# Mutating a minibinder against an isochorismatase-like protein

A site made mostly of loops poses a chemical problem: a binder must cover greasy side chains while giving partners to the polar groups it takes away from water. On this isochorismatase-like domain-containing protein from Desulfobacterales, methionines and phenylalanines lay among histidines, serines and glutamates.

Target sequence: MKDTALLIIDIQNDYFPGGKMELENATGAAGNAAEILMHFRKKNLPVFHIQHESVHEGASFFLPGTKGQKINDRVKPLENETVLKKNFPNSFILTGLLEKLQKDKIKKIVLTGMMTFMCVDATARAAKDFGFHCTLIHDLR

The starting minibinder, 79 residues long: QKLDFTKKGLTHKEIQEMVRLIFEAAGGNKDEFIRLMRKLRRLVGDDPENEWVTFEAMLKRIKPVYSYEQMQEIFRQVH

Backbone model:
Amino acid sequence: MKDTALLIIDIQNDYFPGGKMELENATGAAGNAAEILMHFRKKNLPVFHIQHESVHEGASFFLPGTKGQKINDRVKPLENETVLKKNFPNSFILTGLLEKLQKDKIKKIVLTGMMTFMCVDATARAAKDFGFHCTLIHDLR
Amino acid sequence: QKLDFTKKGLTHKEIQEMVRLIFEAAGGNKDEFIRLMRKLRRLVGDDPENEWVTFEAMLKRIKPVYSYEQMQEIFRQVH
């Protein structure tokens, strides 16, 4: 039962209106993620928030210390929920995510977030290679 | 500067500049942009840091010009 975790990938302010890299329908996608998040919280299931930080020279969004890099309030993390910063599309690289999932004895991952054909896809492929069962929720328009 | 797909070991700045030059060379032609971006992707390979740098550079150039649906198609085809 508690072997399923939610991963929320890169739902951060730069993808929203007023951000450096606004995506069409980011608000709708975040709303869908918030509904799933509410269900996981009601069931006391583990939640992992993945927060991208762009550290390469010439980066234009998700910059350290900016409002744009902060997680959007629609999926604001609770104190008992894990927040991991990543610098690559694959959420497992240098984040400690694998170790934390194994410590919690997670076998199944529900993935949601942005962008479907980049960070979400890269993370899903890595999770499958590590042996997790993955369900992708990508209602991003 | 001119496009050169023979140089290996591109820096992040060189990748960013290549994406800019590819976008200009494509002249608003989506299929030509995809074709040239695929050549760059083959040159830079599967390094995760280069993947993010390339993604960001592409997004910066195509977002003002293409619909979201067209952008998703471009990313899917470039990989």

All structures and binding outcomes here were computed, not measured. Each step mutated the current lead, meaning the best design so far, and was judged against it.

## Step 1: Glu56Met + Phe75Leu

In binder helix 3, Glu56 hydrogen-bonded to target His56 and Ser60, including the serine's backbone, and touched Ala59 and Phe61. Binder Phe75, in helix 4, rested on target Met115. Compared with the current lead, Glu56Met + Phe75Leu produced much looser predicted binding, with no reliable placement. Methionine cannot replace a carboxylate's hydrogen bonds, though either mutation could have been responsible.

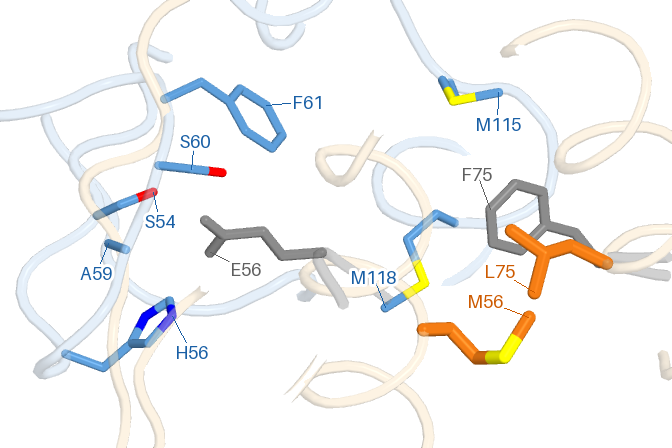
Glu56Met + Phe75Leu overlaid on the earlier pose near target His56, Ser60 and Met115, with old side chains gray, new ones orange and target residues blue. Each close-up shows one of several predicted models, with close polar atoms joined by dashes; the discussion ignores those that don't recur across predictions.

## Step 2: Lys63Arg + Tyr68Val

Binder Lys63, in helix 3, touched target Met21 and Glu22 and hydrogen-bonded to the latter's backbone. Binder Tyr68, in helix 4, spanned target Leu23, Glu24, Met115 and Arg141. The Lys63Arg + Tyr68Val variant was predicted to be by far the weaker binder, and its position was uncertain. Valine probably could not cover the ring's footprint, but arginine may also have contributed.

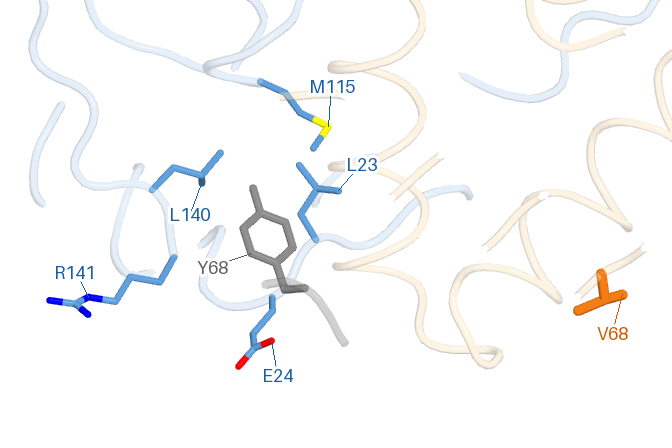
Tyr68Val overlaid on the earlier pose near target Leu23, Glu24, Met115 and Arg141.

## Step 3: Phe55Tyr

Binder Phe55, in helix 3, lay against target Met115 and Met118. With Phe55Tyr, the binder was expected to hold the target about as tightly as before, and the lead stood. Tyrosine kept those contacts and hydrogen-bonded to target Tyr15. Lost hydrogen bonds elsewhere, from binder Gln16 to the target Glu57 backbone and from binder Trp52 to target His52, may have offset that gain.

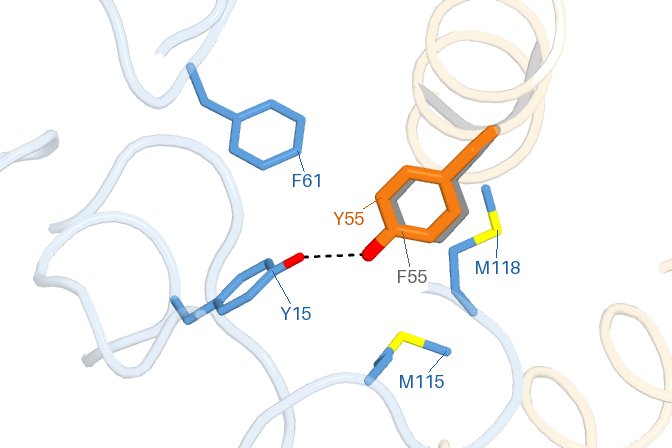
Phe55Tyr with target Tyr15, Met115 and Met118.

## Step 4: Glu56Leu

Binder Glu56, the partner of target His56 and Ser60, was now changed alone. Glu56Leu produced far looser modelled binding than the current lead, without a credible bound arrangement. Leucine is similar in size but cannot hydrogen-bond through its side chain, so it probably left those polar groups unpartnered.

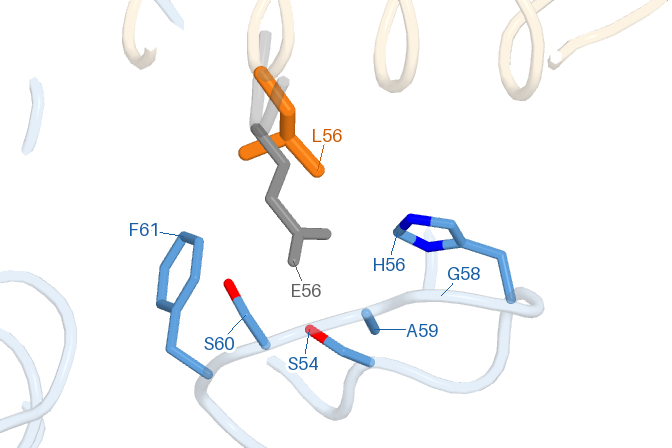
Glu56Leu with target His56, Ala59, Ser60 and Phe61.

## Step 5: Trp52Gln + Lys63Gln

Binder Trp52, in helix 3, nestled among target His52, Phe61, Phe62, Pro89 and Cys119, hydrogen-bonding to His52 and Ser54. Binder Lys63 met target Met21 and Glu22. The Trp52Gln + Lys63Gln variant was much the weaker binder in prediction and could not be placed reliably. Losing the large indole ring was a plausible cause, although the lysine's charge went too.

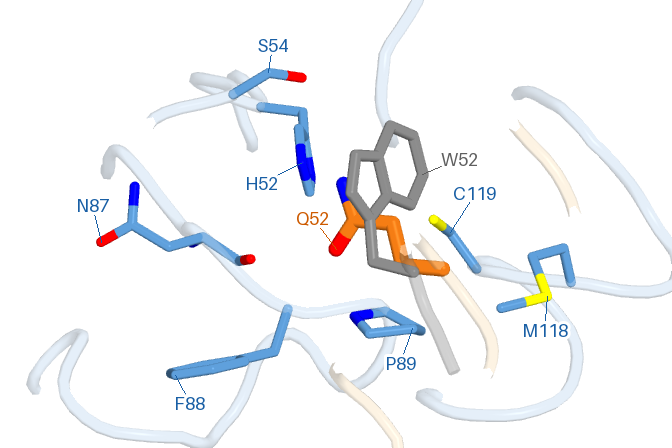
Trp52Gln overlaid on the earlier pose near target His52, Ser54, Pro89 and Cys119.

## Step 6: His12Pro

Binder His12, in helix 1, only grazed target His56. With His12Pro, the binder was predicted to hold the target more tightly, and it became the current lead. Proline brushed target His56 and Glu57, too lightly to explain the gain. Its rigid ring often suits the beginning of a helix and may have steadied this one.

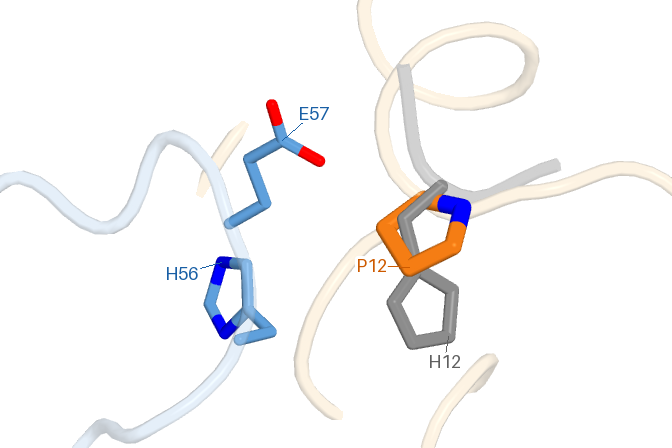
His12Pro with target His56 and Glu57.

## Step 7: Lys13Leu + Gln16Met

In binder helix 1, Lys13 leaned on target Glu57 and formed a salt bridge with it, while Gln16 hydrogen-bonded to that residue's backbone. Lys13Leu + Gln16Met produced tighter computed binding, and both mutations joined His12Pro in the current lead. Leucine still touched target Glu57, and methionine settled against Gly58. Exposed polar bonds compete with water, so nonpolar contact may have been worth more here, though neither mutation could be credited alone.

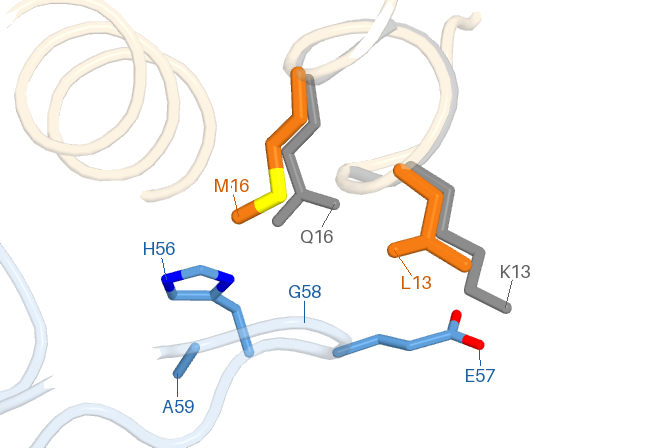
Lys13Leu + Gln16Met with target Glu57 and Gly58.

## Step 8: Glu24Lys

The binder's own Glu24, in helix 1, had no lasting contact with the target. The Glu24Lys variant was predicted to be a far weaker binder than the current lead, and its placement was unresolved. Contacts did not explain this; reversing the charge may have disturbed the binder's fold or overall electrostatics.

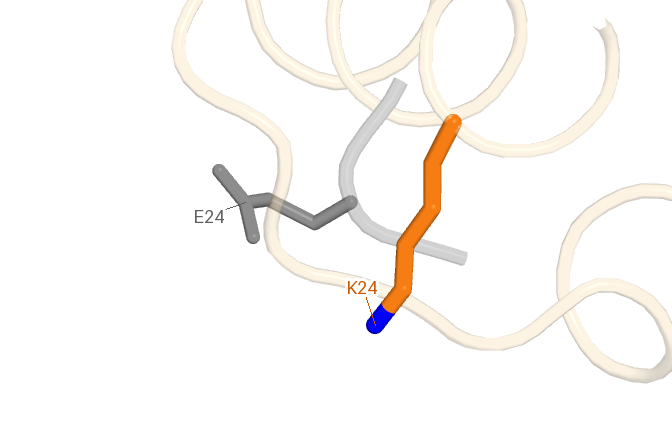
Glu24Lys overlaid on the earlier pose, with no target residue close enough to draw.

## Step 9: Phe75Gly

In the current lead, binder Phe75 rested against target Phe117. With Phe75Gly, the binder was expected to hold the target more loosely, and the mutation was dropped. Glycine scarcely reached Phe117. Elsewhere, binder Pro12 gained contact with target Glu57, while binder Trp52 lost target Phe62. Removing the ring probably cost nonpolar contact, and glycine also tends to loosen helices.

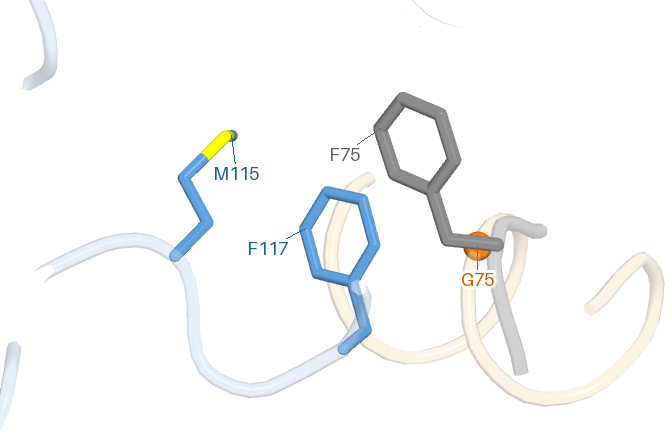
Phe75Gly with target Met115 and Phe117.

## Step 10: Phe55Leu

Binder Phe55 still covered target Met115 and Met118. Against the current lead, Phe55Leu produced much looser predicted binding. Leucine reached both methionines, and binder Phe75 even gained target Met118, so the contacts alone did not account for the loss. Since tyrosine had been tolerated, a broad aromatic face probably suited these sulfur-bearing side chains better than a branched one.

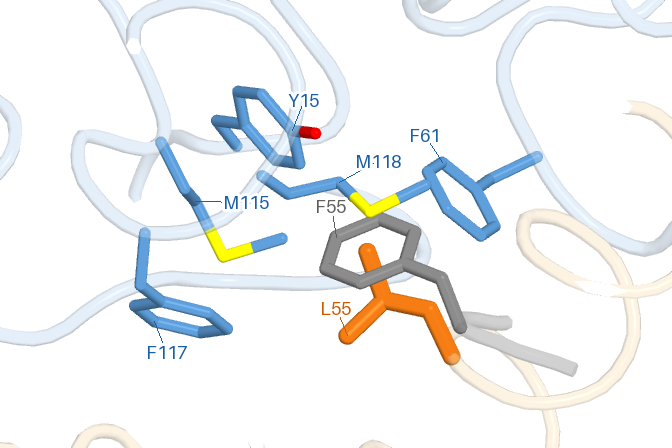
Phe55Leu with target Phe61, Met115 and Met118.

## Step 11: Phe55Val + Glu56Lys

Binder Phe55 lay on the target's methionines, and neighboring Glu56 bonded to target His56 and Ser60. The Phe55Val + Glu56Lys variant was modelled as much the weaker binder, with no dependable fit. Valine removed the ring and lysine replaced a hydrogen-bond acceptor with a positive donor; either might have sufficed.

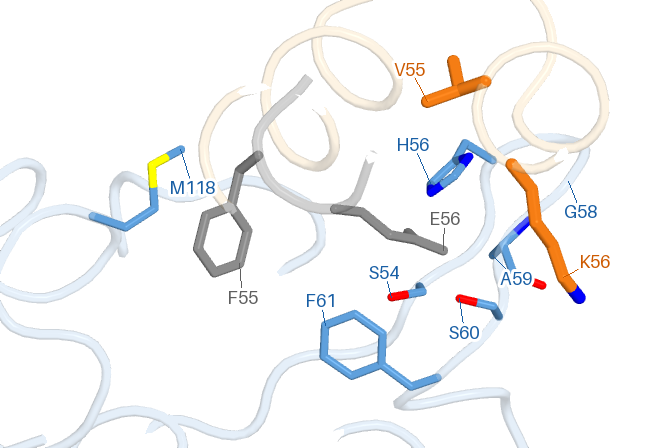
Phe55Val + Glu56Lys overlaid on the earlier pose near target His56, Ser60 and Met118.

## Step 12: Glu51Leu + Tyr68Trp

Binder Glu51, in helix 3, skimmed target Pro89 and Met118, while binder Tyr68 met target Glu24, Met115 and Arg141. With Glu51Leu + Tyr68Trp, the binder was predicted to hold the target far more loosely, and no convincing complex emerged. Tryptophan may have been too bulky, but its effect could not be separated from leucine's.

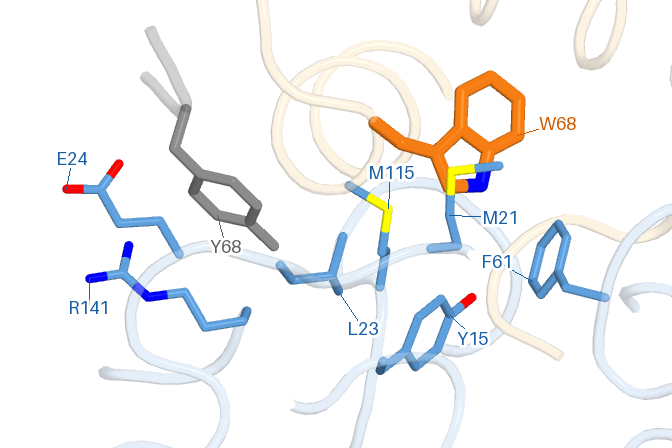
Tyr68Trp overlaid on the earlier pose near target Glu24, Met115 and Arg141.

## Step 13: Met16Leu + Leu59Phe

Binder Met16 touched target Gly58, and binder Leu59, in helix 3, sat against target Met21 and Met115. Met16Leu + Leu59Phe produced much looser computed binding than the current lead. Both new residues kept those partners, phenylalanine added target Leu23, and binder Pro12 moved against target His56. Extra contact evidently did not ensure a better fit; either the larger ring or the branched leucine may have strained it.

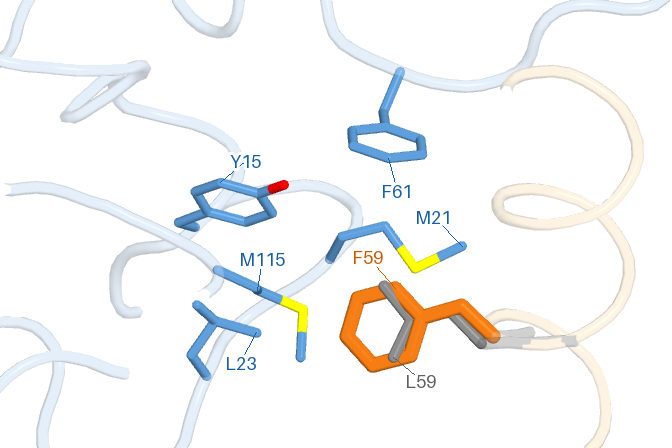
Leu59Phe with target Met21, Leu23 and Met115.

## Step 14: Trp52Tyr

Binder Trp52 filled the space among target His52, Phe61, Phe62, Pro89 and Cys119 and hydrogen-bonded to Ser54. The Trp52Tyr variant was predicted to be the weaker binder by a wide margin. Tyrosine kept target His52 and Pro89 and gained His56, but lost the other partners, while binder Tyr68 lost target Glu24 and Met115. A smaller ring apparently could not reproduce the indole's reach and bonding geometry.

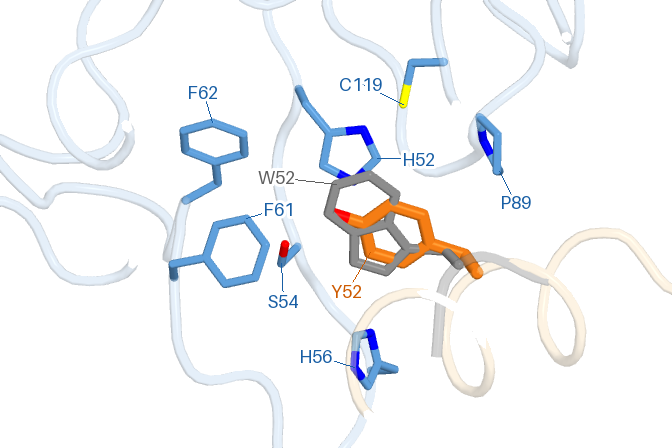
Trp52Tyr with target His52, Ser54, Phe61, Phe62 and Pro89.

## Step 15: Pro48His + Glu49Arg

In binder helix 3, Pro48 lay on target Phe88 and Ile93, and Glu49 touched target His56 and Phe88. With Pro48His + Glu49Arg, the binder was expected to hold the target much more loosely, and its location was doubtful. Losing proline's compact nonpolar ring, reversing the neighboring charge, or both could have been responsible.

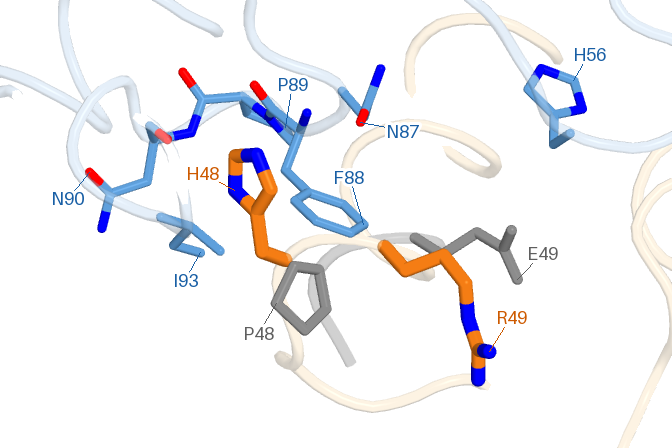
Pro48His + Glu49Arg overlaid on the earlier pose near target His56, Phe88 and Ile93.

## Step 16: Glu56Tyr

Binder Glu56 retained its hydrogen bonds to target His56 and Ser60 in the current lead. Glu56Tyr produced far looser predicted binding and no trustworthy placement. Tyrosine can hydrogen-bond, but a neutral hydroxyl on a bulky ring was probably a poor substitute for a charged, two-oxygen carboxylate.

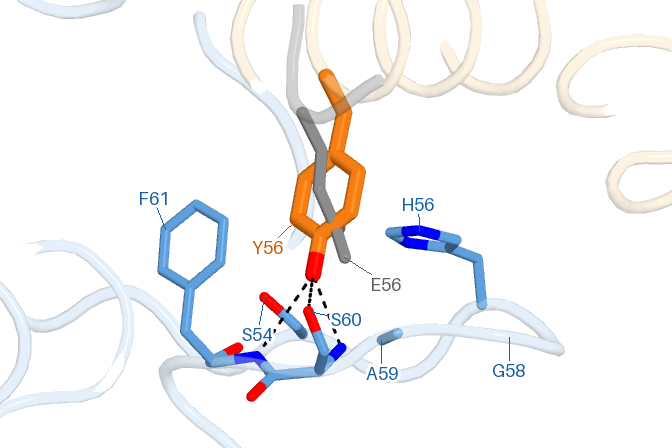
Glu56Tyr with target His56, Ser60 and Phe61.

## Step 17: Pro12Ile + Glu49Tyr

Binder Pro12 lightly brushed target His56 and Glu57, and binder Glu49 met target His56 and Phe88. The Pro12Ile + Glu49Tyr variant was computed to be much weaker as a binder. Isoleucine pressed against target His56, while tyrosine kept glutamate's partners and hydrogen-bonded to the His56 backbone. These contacts did not explain the decline, which may have reflected lost rigidity or lost charge.

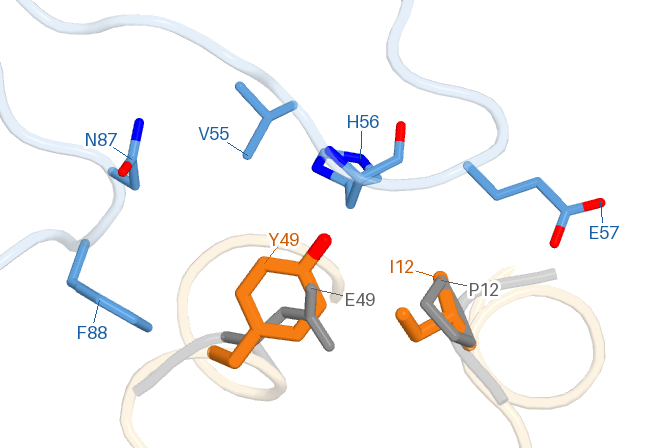
Pro12Ile + Glu49Tyr with target His56, Glu57 and Phe88.

## Step 18: Phe55His + His79Glu

Binder Phe55 bridged target Met115 and Met118, whereas His79, at the binder's end, had no persistent partner. With Phe55His + His79Glu, the binder was predicted to hold the target far more loosely. The new histidine reached only Met118, and Glu79 stayed free of the target. The smaller, more polar ring was the likelier cause, although the added charge was not tested separately.

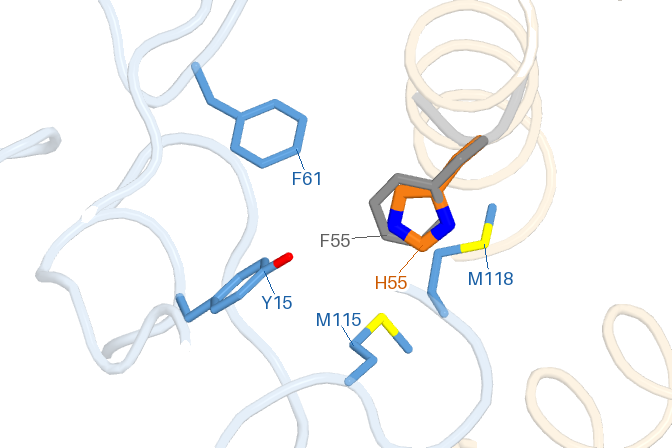
Phe55His with target Met115 and Met118.

## Step 19: Met16Leu + Glu56Asn

Binder Met16 lay against target Gly58, and binder Glu56 bonded to target His56 and Ser60. Met16Leu + Glu56Asn produced much looser modelled binding than the current lead. Leucine kept Gly58, but asparagine touched only target Phe61, and binder Leu59 lost target Met115. The shorter, neutral amide probably could not sustain the hydrogen bonds, though leucine may have shared responsibility.

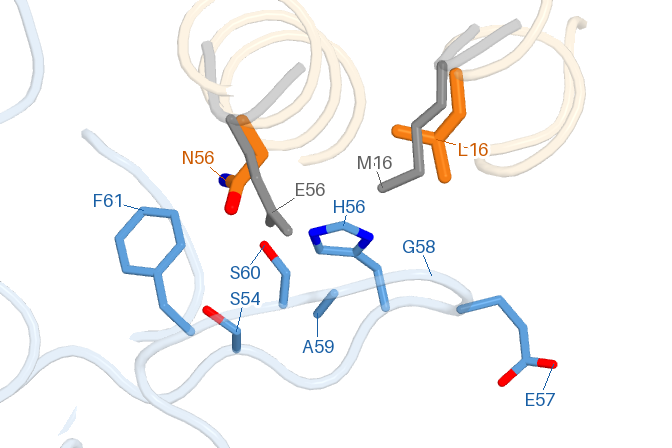
Met16Leu + Glu56Asn with target His56, Gly58, Ser60 and Phe61.

## The resulting design

The best design carried His12Pro + Lys13Leu + Gln16Met, from steps 6 and 7. It had a confidently modelled interface and was predicted to bind far better than the start.

Final sequence: QKLDFTKKGLTPLEIMEMVRLIFEAAGGNKDEFIRLMRKLRRLVGDDPENEWVTFEAMLKRIKPVYSYEQMQEIFRQVH

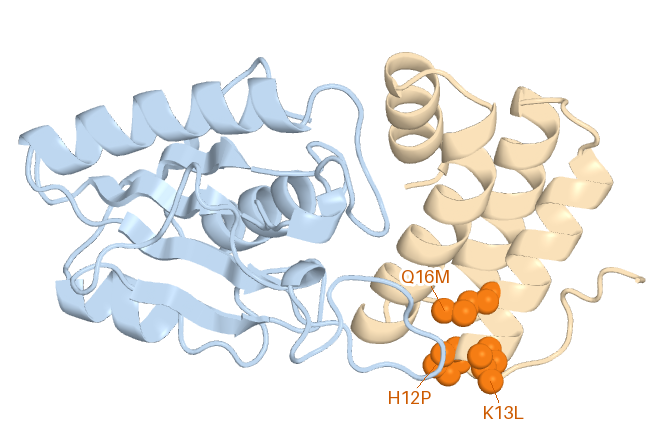
The final complex, with the target pale blue, the binder pale orange and the side chains that differ from the start as orange spheres.

## What this target wants from a binder

The predictions favored an interface centered on binder helix 3. They preferred tryptophan at position 52, reaching the target's aromatic cluster and Ser54; phenylalanine or tyrosine at 55, over target Met115 and Met118; and glutamate at 56, bonding to target His56 and Ser60. In helix 4, they favored phenylalanine over glycine at 75, beside target Phe117.

Binder Pro48, Glu49, Leu59, Lys63 and Tyr68 flanked that center. Variants changing them fared poorly in prediction, but each carried another mutation, so their individual needs remained uncertain. The predicted gains came in helix 1, from proline at 12 and the leucine and methionine pair at 13 and 16, along target His56 to Gly58.

The predictions argued against shrinking the central rings, replacing the carboxylate at binder position 56, or putting lysine at binder position 24, despite its distance from the target. They favored preserving the center's shape and chemistry while refining the rim, since an added contact or hydrogen bond did not by itself mean tighter predicted binding.